Engineer: What is the target, and where does the binder sit?

Analyst: It is a DUF1893 domain-containing protein from Vescimonas, possibly a single domain of it. The binder, a nanobody, sits on a site made largely of loops, with some helix and strand. All structures and binding effects here are computed estimates that only experiments could confirm.

Engineer: This is the target sequence: MTDLERAKEALTTIDCTCALCRDEEVRTTQLRGVAPLLSWLEEGLSGWSVADRVVGAGAAWLYTLLHPAMVYAPVMSRRATAILTQYGVPYTCDEVAESILNRTGTGLCPMEEATANAADPQQALAAIRQKVQELRAMSGR

And this is the starting nanobody: DVQLQESGGGLVQAGGSLRLSCAASGSLRSMLQVGWWRQAPGKEREFVARIINYDFAILADSVKGRFTISIDSAENTLALQMNRLKPEDTAVYYCFAKRVLEYWGQGTQVTVSS

In silico complex, binder last:
Amino acid sequence: MTDLERAKEALTTIDCTCALCRDEEVRTTQLRGVAPLLSWLEEGLSGWSVADRVVGAGAAWLYTLLHPAMVYAPVMSRRATAILTQYGVPYTCDEVAESILNRTGTGLCPMEEATANAADPQQALAAIRQKVQELRAMSGR
Amino acid sequence: DVQLQESGGGLVQAGGSLRLSCAASGSLRSMLQVGWWRQAPGKEREFVARIINYDFAILADSVKGRFTISIDSAENTLALQMNRLKPEDTAVYYCFAKRVLEYWGQGTQVTVSS
């Protein structure tokens, strides 16, 4: 089995939102949204094969900084695939969605919205960090 | 093994609203996808709306702005609020959930009269 195949198997057989594999070592998380990607970026992870439950533009921007060996998700947004292609991040997916929305379907996912005007990975990272801070402040009030 | 049971279908006039509900025997929070598909007589089943990873929604273009999808975690139910209904929304609506296997409900009829 490849590292990607191990990560995909973990994603479907373990209760997790994202799975990583490198040299047969598997890591999983139940953290949602971009939080695990931000944590792994601070840890300095690179070269891992990744299976993620969904990849939108926000996650895609962070993957351009994580330098994964490959990224798989059942569903990616159109913008996510464009970002991954532009920055040479290898990826596969089962389906491309024109957009991904917030949980109720009433508007864009917050990270799609926050990164709409980002021109490069560093601008996207700054926008993502700002949006995460805003969402935390709103849920705390 | 997950059991899904839809309710809330019926007859409504064009422009009206209906709310579908789907009760699940297993945790919807643990599913990769949960959502709604529909099938009109003589047509293939088509996607309506789904929630991915309990966090994100995808809606078919034909229902964006009219339908909303939600999960009530306390009741472990999936809902579809359908507003501004049109005759072309007439179909049997199926709840589905997926982790490794796909699970489907028996369907509920929605009929929109002009």
């Amino acid at each position: 089995m490849t590292d990607l195949e191990r990560a995909k198997e973990a994603l479907t057989t373990i209760d997790c939102t994202c799975a990583l594999c490198r040299d047969e070592e598997v890591r999983t998380t139940q953290l949602r949204g971009v939080a695990p990607l931000l944590s792994w970026l601070e840890e300095g992870l690179s070269g891992w094969s990744v299976a993620d439950r969904v990849v939108g533009a926000g996650a895609a921007w962070l993957y351009t900084l994580l330098h994964p060996a490959m990224v798989y998700a059942p569903v990616m947004s159109r913008r996510a695939t464009a970002i991954l292609t532009q920055y040479g991040v290898p990826y596969t997916c089962d389906e491309v969605a024109e957009s991904i929305l917030n949980r109720t379907g009433t508007g864009l996912c917050p990270m799609e919205e926050a990164t709409a005007n980002a021109a490069d990975p560093q601008q996207a990272l700054a926008a993502i960090r700002q949006k995460v801070q805003e969402l935390r402040a709103m849920s705390g009030r | 093994d997950v059991q899904l049971q839809e309710s809330g279908g019926g007859l409504v006039q064009a422009g009206g609203s209906l709310r579908l509900s789907c009760a699940a025997s297993g945790s919807l929070r643990s599913m990769l996808q949960v959502g709604w598909w529909r099938q009109a007589p003589g047509k293939e089943r088509e996607f309506v709306a789904r929630i991915i990873n309990y966090d994100f929604a995808i809606l078919a273009d034909s229902v964006k702005g009219r339908f909303t999808i939600s999960i009530d975690s306390a009741e472990n139910t999936l809902a579809l609020q359908m507003n501004r209904l049109k005759p072309e929304d007439t179909a049997v609506y199926y709840c589905f959930a997926k982790r490794v296997l796909e699970y489907w409900g028996q369907g509920t009829q929605v009929t929109v009269s002009s």

How do they meet?

Analyst: Numbering runs sequentially along each chain, with no antibody scheme. In CDR2, binder I52 and F56 lie against target V54, D55 and A57 pair with the backbone of the target's L101 to R103 loop, and R50 forms a salt bridge with target E95. CDR1 meets target R53, while CDR3 reaches target T12 and I14.

Engineer: Each round changes the parent, meaning the best design so far. What does V100->R do in CDR3?

Analyst: It is expected to help, and becomes the parent. Valine rested against target T12, whereas the longer, positive arginine forms a salt bridge with target E9. Binder L32 also gains contact with target L11, so either could contribute.

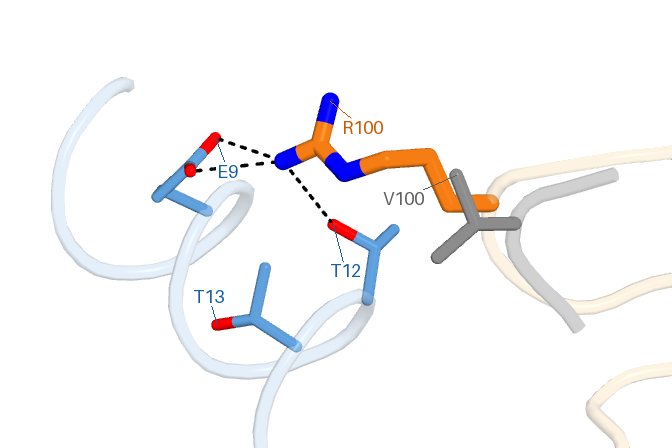
V100->R near target E9, T12 and T13, with the old side chain gray, the new one orange and target residues blue. Each close-up shows one of several predicted models, with close polar atoms joined by dashes; the discussion ignores those that don't recur across predictions.

Engineer: And A57->V in CDR2?

Analyst: Predicted affinity is higher, so valine is carried forward. Backbone pairing with target L101 survives, though that with N102 goes, as does a hydrogen bond from binder K64 to target S99. Alanine lay against target R103; valine also touches L101 and G105, which suggests it fills the space along this loop better.

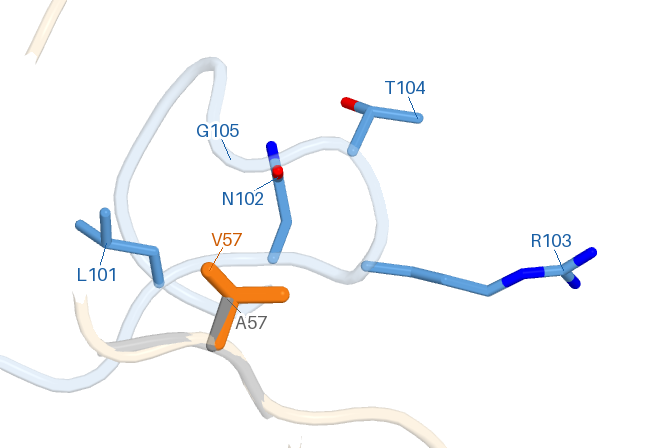
A57->V beside the target loop from L101 to G105.

Engineer: What about L59->P, further along CDR2?

Analyst: That is expected to hurt badly. Proline still touches target L101, as leucine did, but binder I52 loses target V75 and binder V57 loses its packing against L101. Proline restricts the backbone and has no amide hydrogen, so it may distort this stretch.

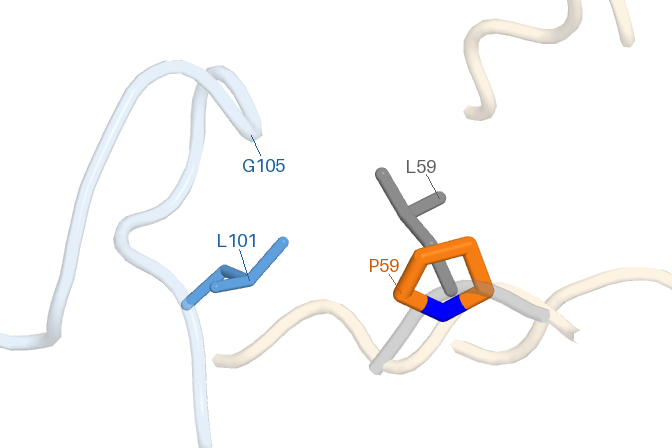
L59->P with target L101 and G105.

Engineer: How does R99->Y fare in CDR3?

Analyst: Predicted affinity is lower. Arginine lay against target T12 and hydrogen-bonded to the backbone of T12 and I14, though close to the like-charged target R53. Tyrosine keeps only the I14 bond. Binder M31, L32 and N53 also lose contacts, so the stiff ring may disturb its neighbours.

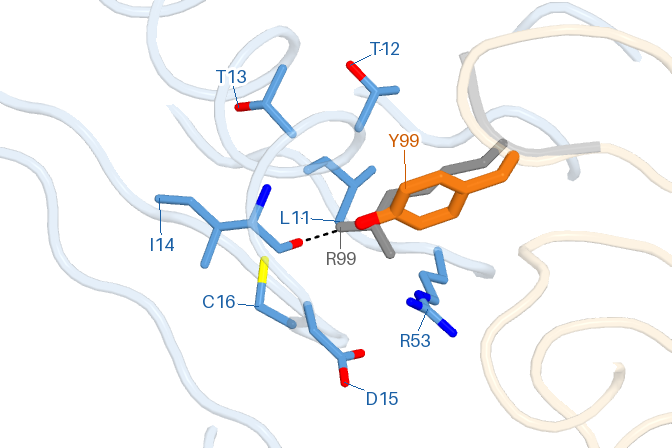
R99->Y beside target L11 through C16 and R53.

Engineer: And F56->Y in CDR2?

Analyst: Predicted affinity is about level, and the parent stands. Either ring sits against target V54, I100 and C109. The hydroxyl finds no evident partner, and binder N53 loses target T17 at no clear cost.

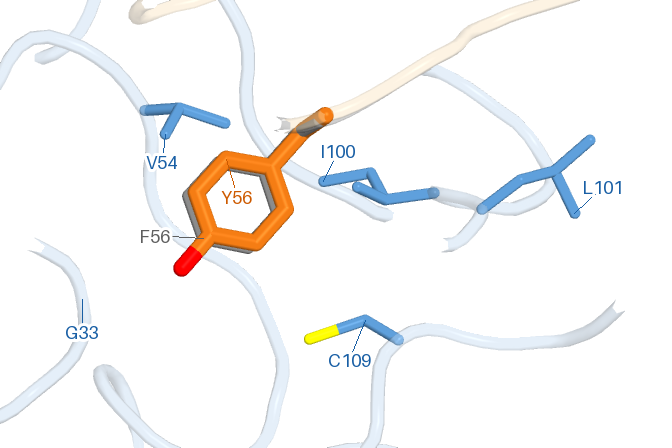
F56->Y among target V54, I100 and C109.

Engineer: What happens with N53->W in the same loop?

Analyst: It is expected to hurt. Asparagine touched target T17 and R53, with a backbone hydrogen bond to target R32. Tryptophan adds contact with target C16 but drops that bond, and binder M31 loses its bond to target R53. The large ring probably crowds this spot.

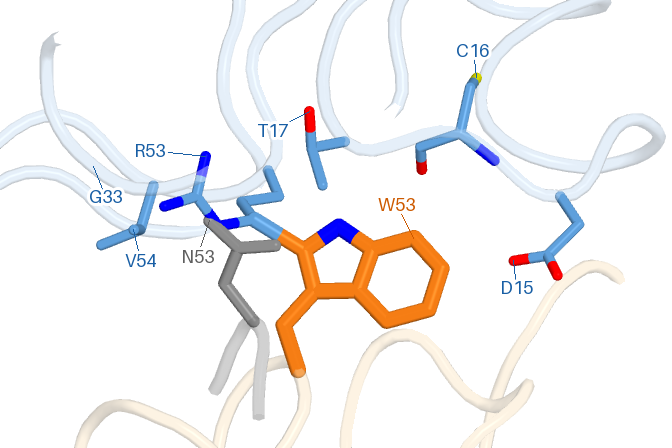
N53->W near target C16, T17 and R53.

Engineer: What about V57->A + R99->G?

Analyst: Together they give lower predicted affinity. Alanine regains backbone pairing with target N102 but gives up packing against L101 and G105. Glycine loses arginine's hydrogen bonds and only grazes target T12, and binder R100 lets go of target E9. Alanine was already less favored at 57, so glycine's share is unclear.

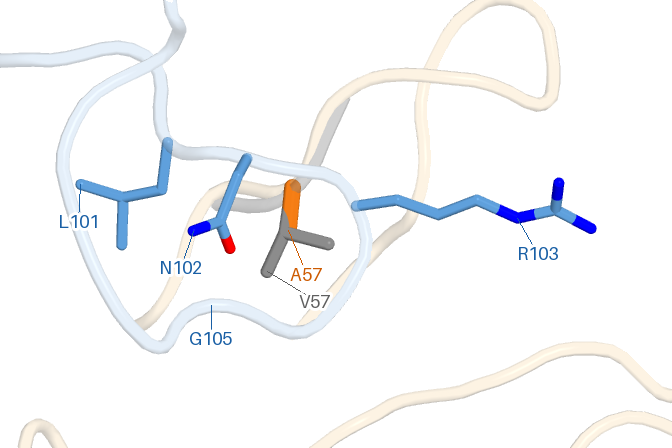
V57->A beside target L101, N102, R103 and G105.

Engineer: And R100->G alone?

Analyst: It is expected to make little difference, and arginine stays. The salt bridge to target E9 disappears, and glycine hardly reaches target T12. That bridge therefore looks dispensable, and the earlier gain may have owed more to removing valine.

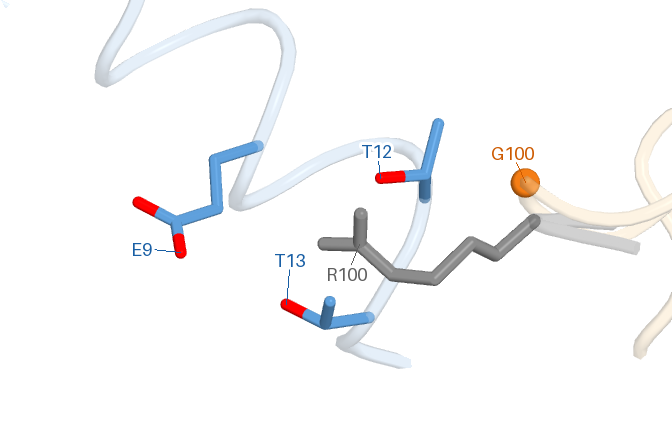
R100->G near target E9, T12 and T13.

Engineer: In CDR1, what does L32->V do?

Analyst: Predicted affinity drops. Leucine spanned target L11 and R53, while the shorter valine reaches only R53. Binder R99 gains a salt bridge with target D15 and binder R100 touches target T13, but these apparently don't make up for the poorer fit.

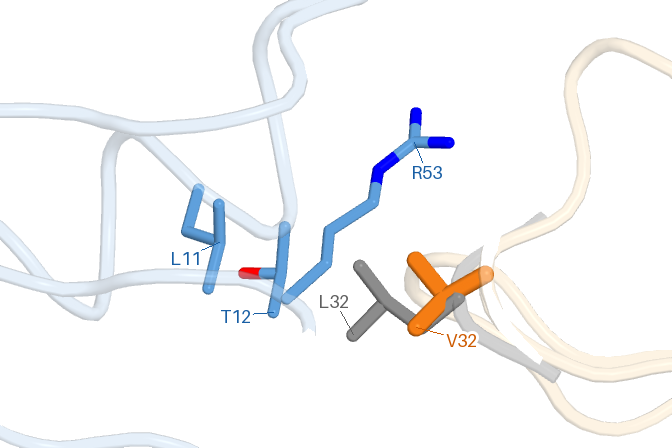
L32->V with target L11, T12 and R53.

Engineer: How about R99->Q?

Analyst: Predicted affinity is essentially unchanged, so the parent stays. Glutamine loses the backbone hydrogen bonds and only brushes target L11, T12 and R53. It also removes a positive charge near target R53, so lost bonds and relieved repulsion may cancel.

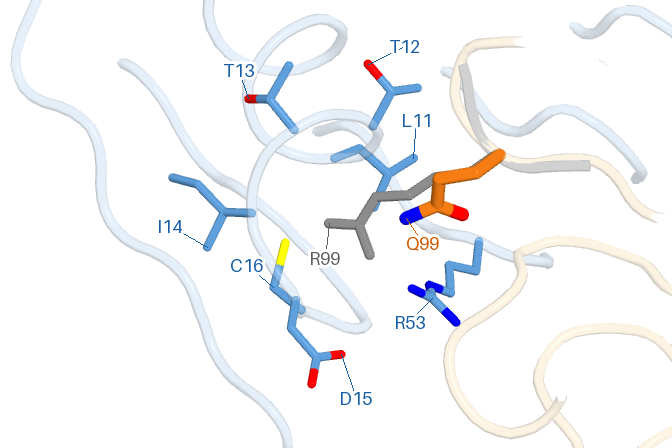
R99->Q beside target L11 through C16 and R53.

Engineer: And L32->Y?

Analyst: This change is expected to hurt. Tyrosine keeps target R53 and trades L11 for hydrogen bonds to target D15 and the C16 backbone. Meanwhile binder M31, N53 and R99 lose contacts with target R53, T17 and T12 respectively. The ring seems to gain its bonds at its neighbours' expense.

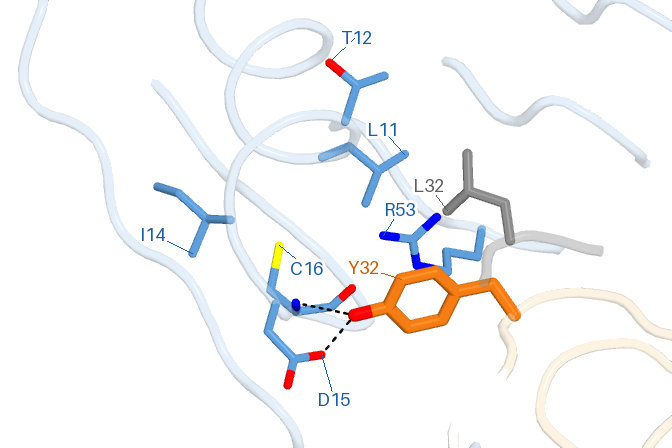
L32->Y near target L11, D15, C16 and R53.

Engineer: Back in CDR2, what does N53->S do?

Analyst: Predicted affinity rises, making this the parent. Serine gives up target T17 and the backbone bond to target R32, but stays against target R53 and hydrogen-bonds to it. Binder L32 gains target T12, binder I58 gains target V75, and binder R99 is no longer close to target R53. Given tryptophan's result, a small polar residue plausibly lets the surrounding loops settle.

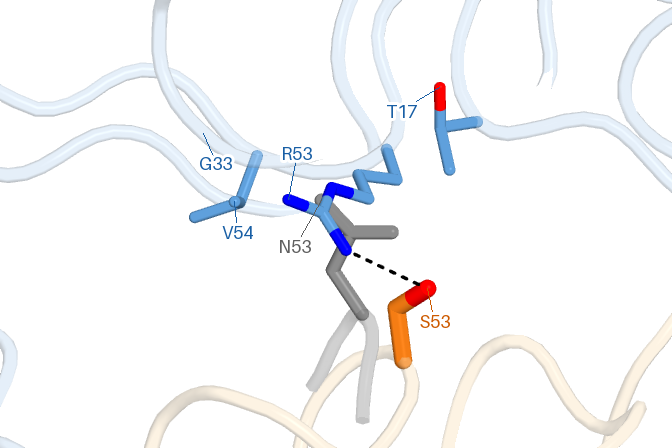
N53->S with target T17, G33, R53 and V54.

Engineer: What does F56->Y do on this parent?

Analyst: It is expected neither to help nor to hurt, and phenylalanine remains. The ring keeps target V54, I100 and C109, while binder Y54 gains target R32. Both comparisons suggest the hydroxyl is tolerated but adds nothing.

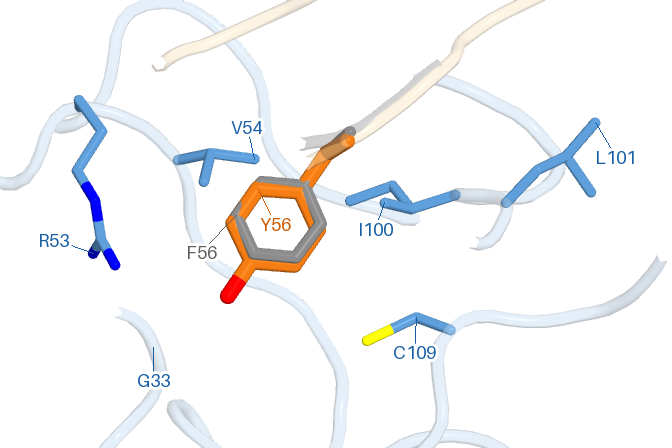
F56->Y with target V54, R53, I100 and C109.

Engineer: And R99->P?

Analyst: Predicted affinity is far lower. In this parent, arginine lies against target T12 and bonds to the backbone of L11, I14 and C16; proline merely skims T12. Binder V57 and I58 lose contacts too, though S30 and Y54 gain some. Glutamine shed hydrogen bonds without penalty, so proline's backbone constraint is the likelier cause.

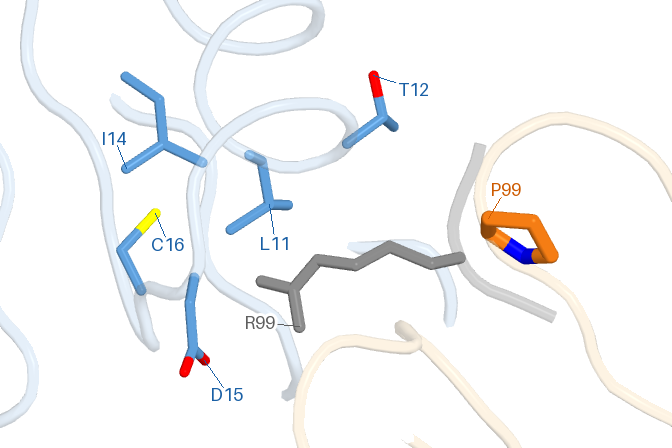
R99->P near target L11, T12, I14 and C16.

Engineer: What about L32->Y with serine now at 53?

Analyst: It is expected to hurt severely. Tyrosine keeps leucine's contacts with target L11 and T12 and adds R53, so the contacts don't explain the result. With valine also falling short, I infer that leucine's size and shape suit this space.

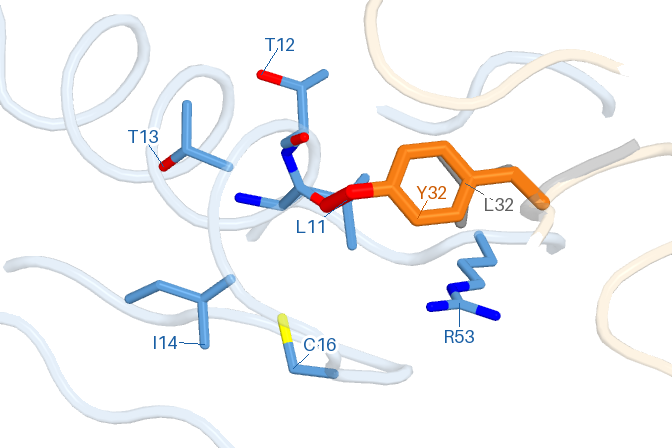
L32->Y with target L11, T12 and R53.

Engineer: How does V57->I + R99->H come out?

Analyst: The pair has much lower predicted affinity. Isoleucine keeps target L101 and R103 but swaps G105 for T104. Histidine keeps target T12 and the L11 backbone bond while losing those to I14 and C16, and binder L32 loses T12. Extra bulk at 57 or a ring at 99 could be responsible; neither is tested alone.

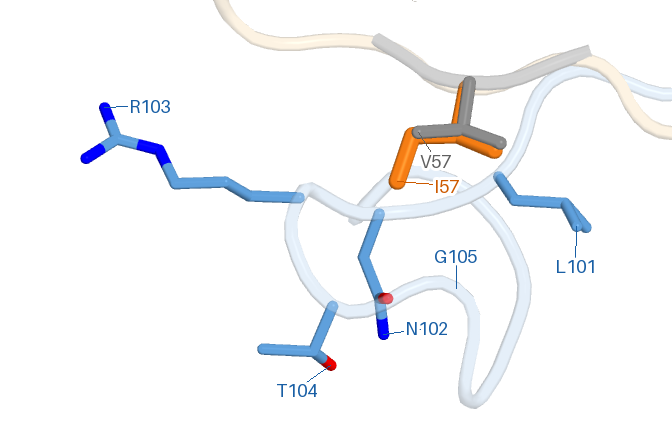
V57->I along the target loop from L101 to G105.

Engineer: And I52->L + R99->L?

Analyst: This combination is expected to help, and becomes the parent. Binder L52 contacts target V54 and V75, as isoleucine did. Binder L99 keeps target T12 without arginine's hydrogen bonds. Binder R29 moves away from the like-charged target R32 and gains a backbone bond to target R53, and binder Y54 gains target T17 and R32, although binder L32 and V57 lose some packing. The overall fit may be better, but neither change can be credited separately.

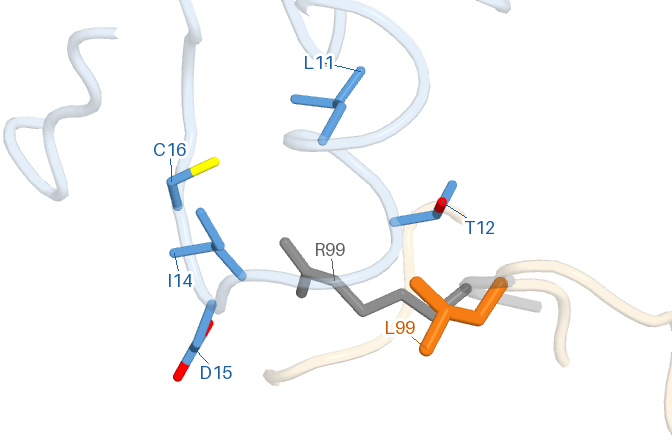
R99->L beside target L11, T12, I14, D15 and C16.

Engineer: Which design is best overall?

Analyst: That one, carrying I52->L + N53->S + A57->V + R99->L + V100->R. Its predicted affinity is far higher than the start's, and its interface is modelled with confidence.

Its sequence is: DVQLQESGGGLVQAGGSLRLSCAASGSLRSMLQVGWWRQAPGKEREFVARILSYDFVILADSVKGRFTISIDSAENTLALQMNRLKPEDTAVYYCFAKLRLEYWGQGTQVTVSS

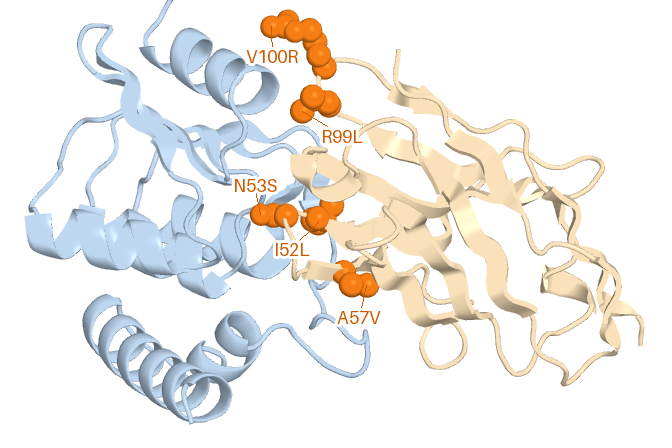
The final complex, with the target pale blue, the binder pale orange and side chains that differ from the start as orange spheres.

Engineer: So what does this target want from a binder?

Analyst: The predictions favor an interface carried by CDR2: an aliphatic residue at binder 52 against target V54 and V75, an aromatic ring at 56 against target V54, I100 and C109, and valine at 57 and leucine at 59 along the target's L101 loop. Binder R50 forms a salt bridge with target E95, and binder D55 with target R32 and R103, though neither position is varied here.

Around target R53, they favor small, polar serine at binder 53 and leucine at 32, which also reaches target L11. In CDR3, leucine at 99 against target T12 works in company with L52, and glutamine does about as well as arginine. At 100, arginine or glycine looks preferable to valine. The predictions argue against proline at 59 or 99, bulky aromatic rings at 32, 53 or 99, and shortening 32 to valine.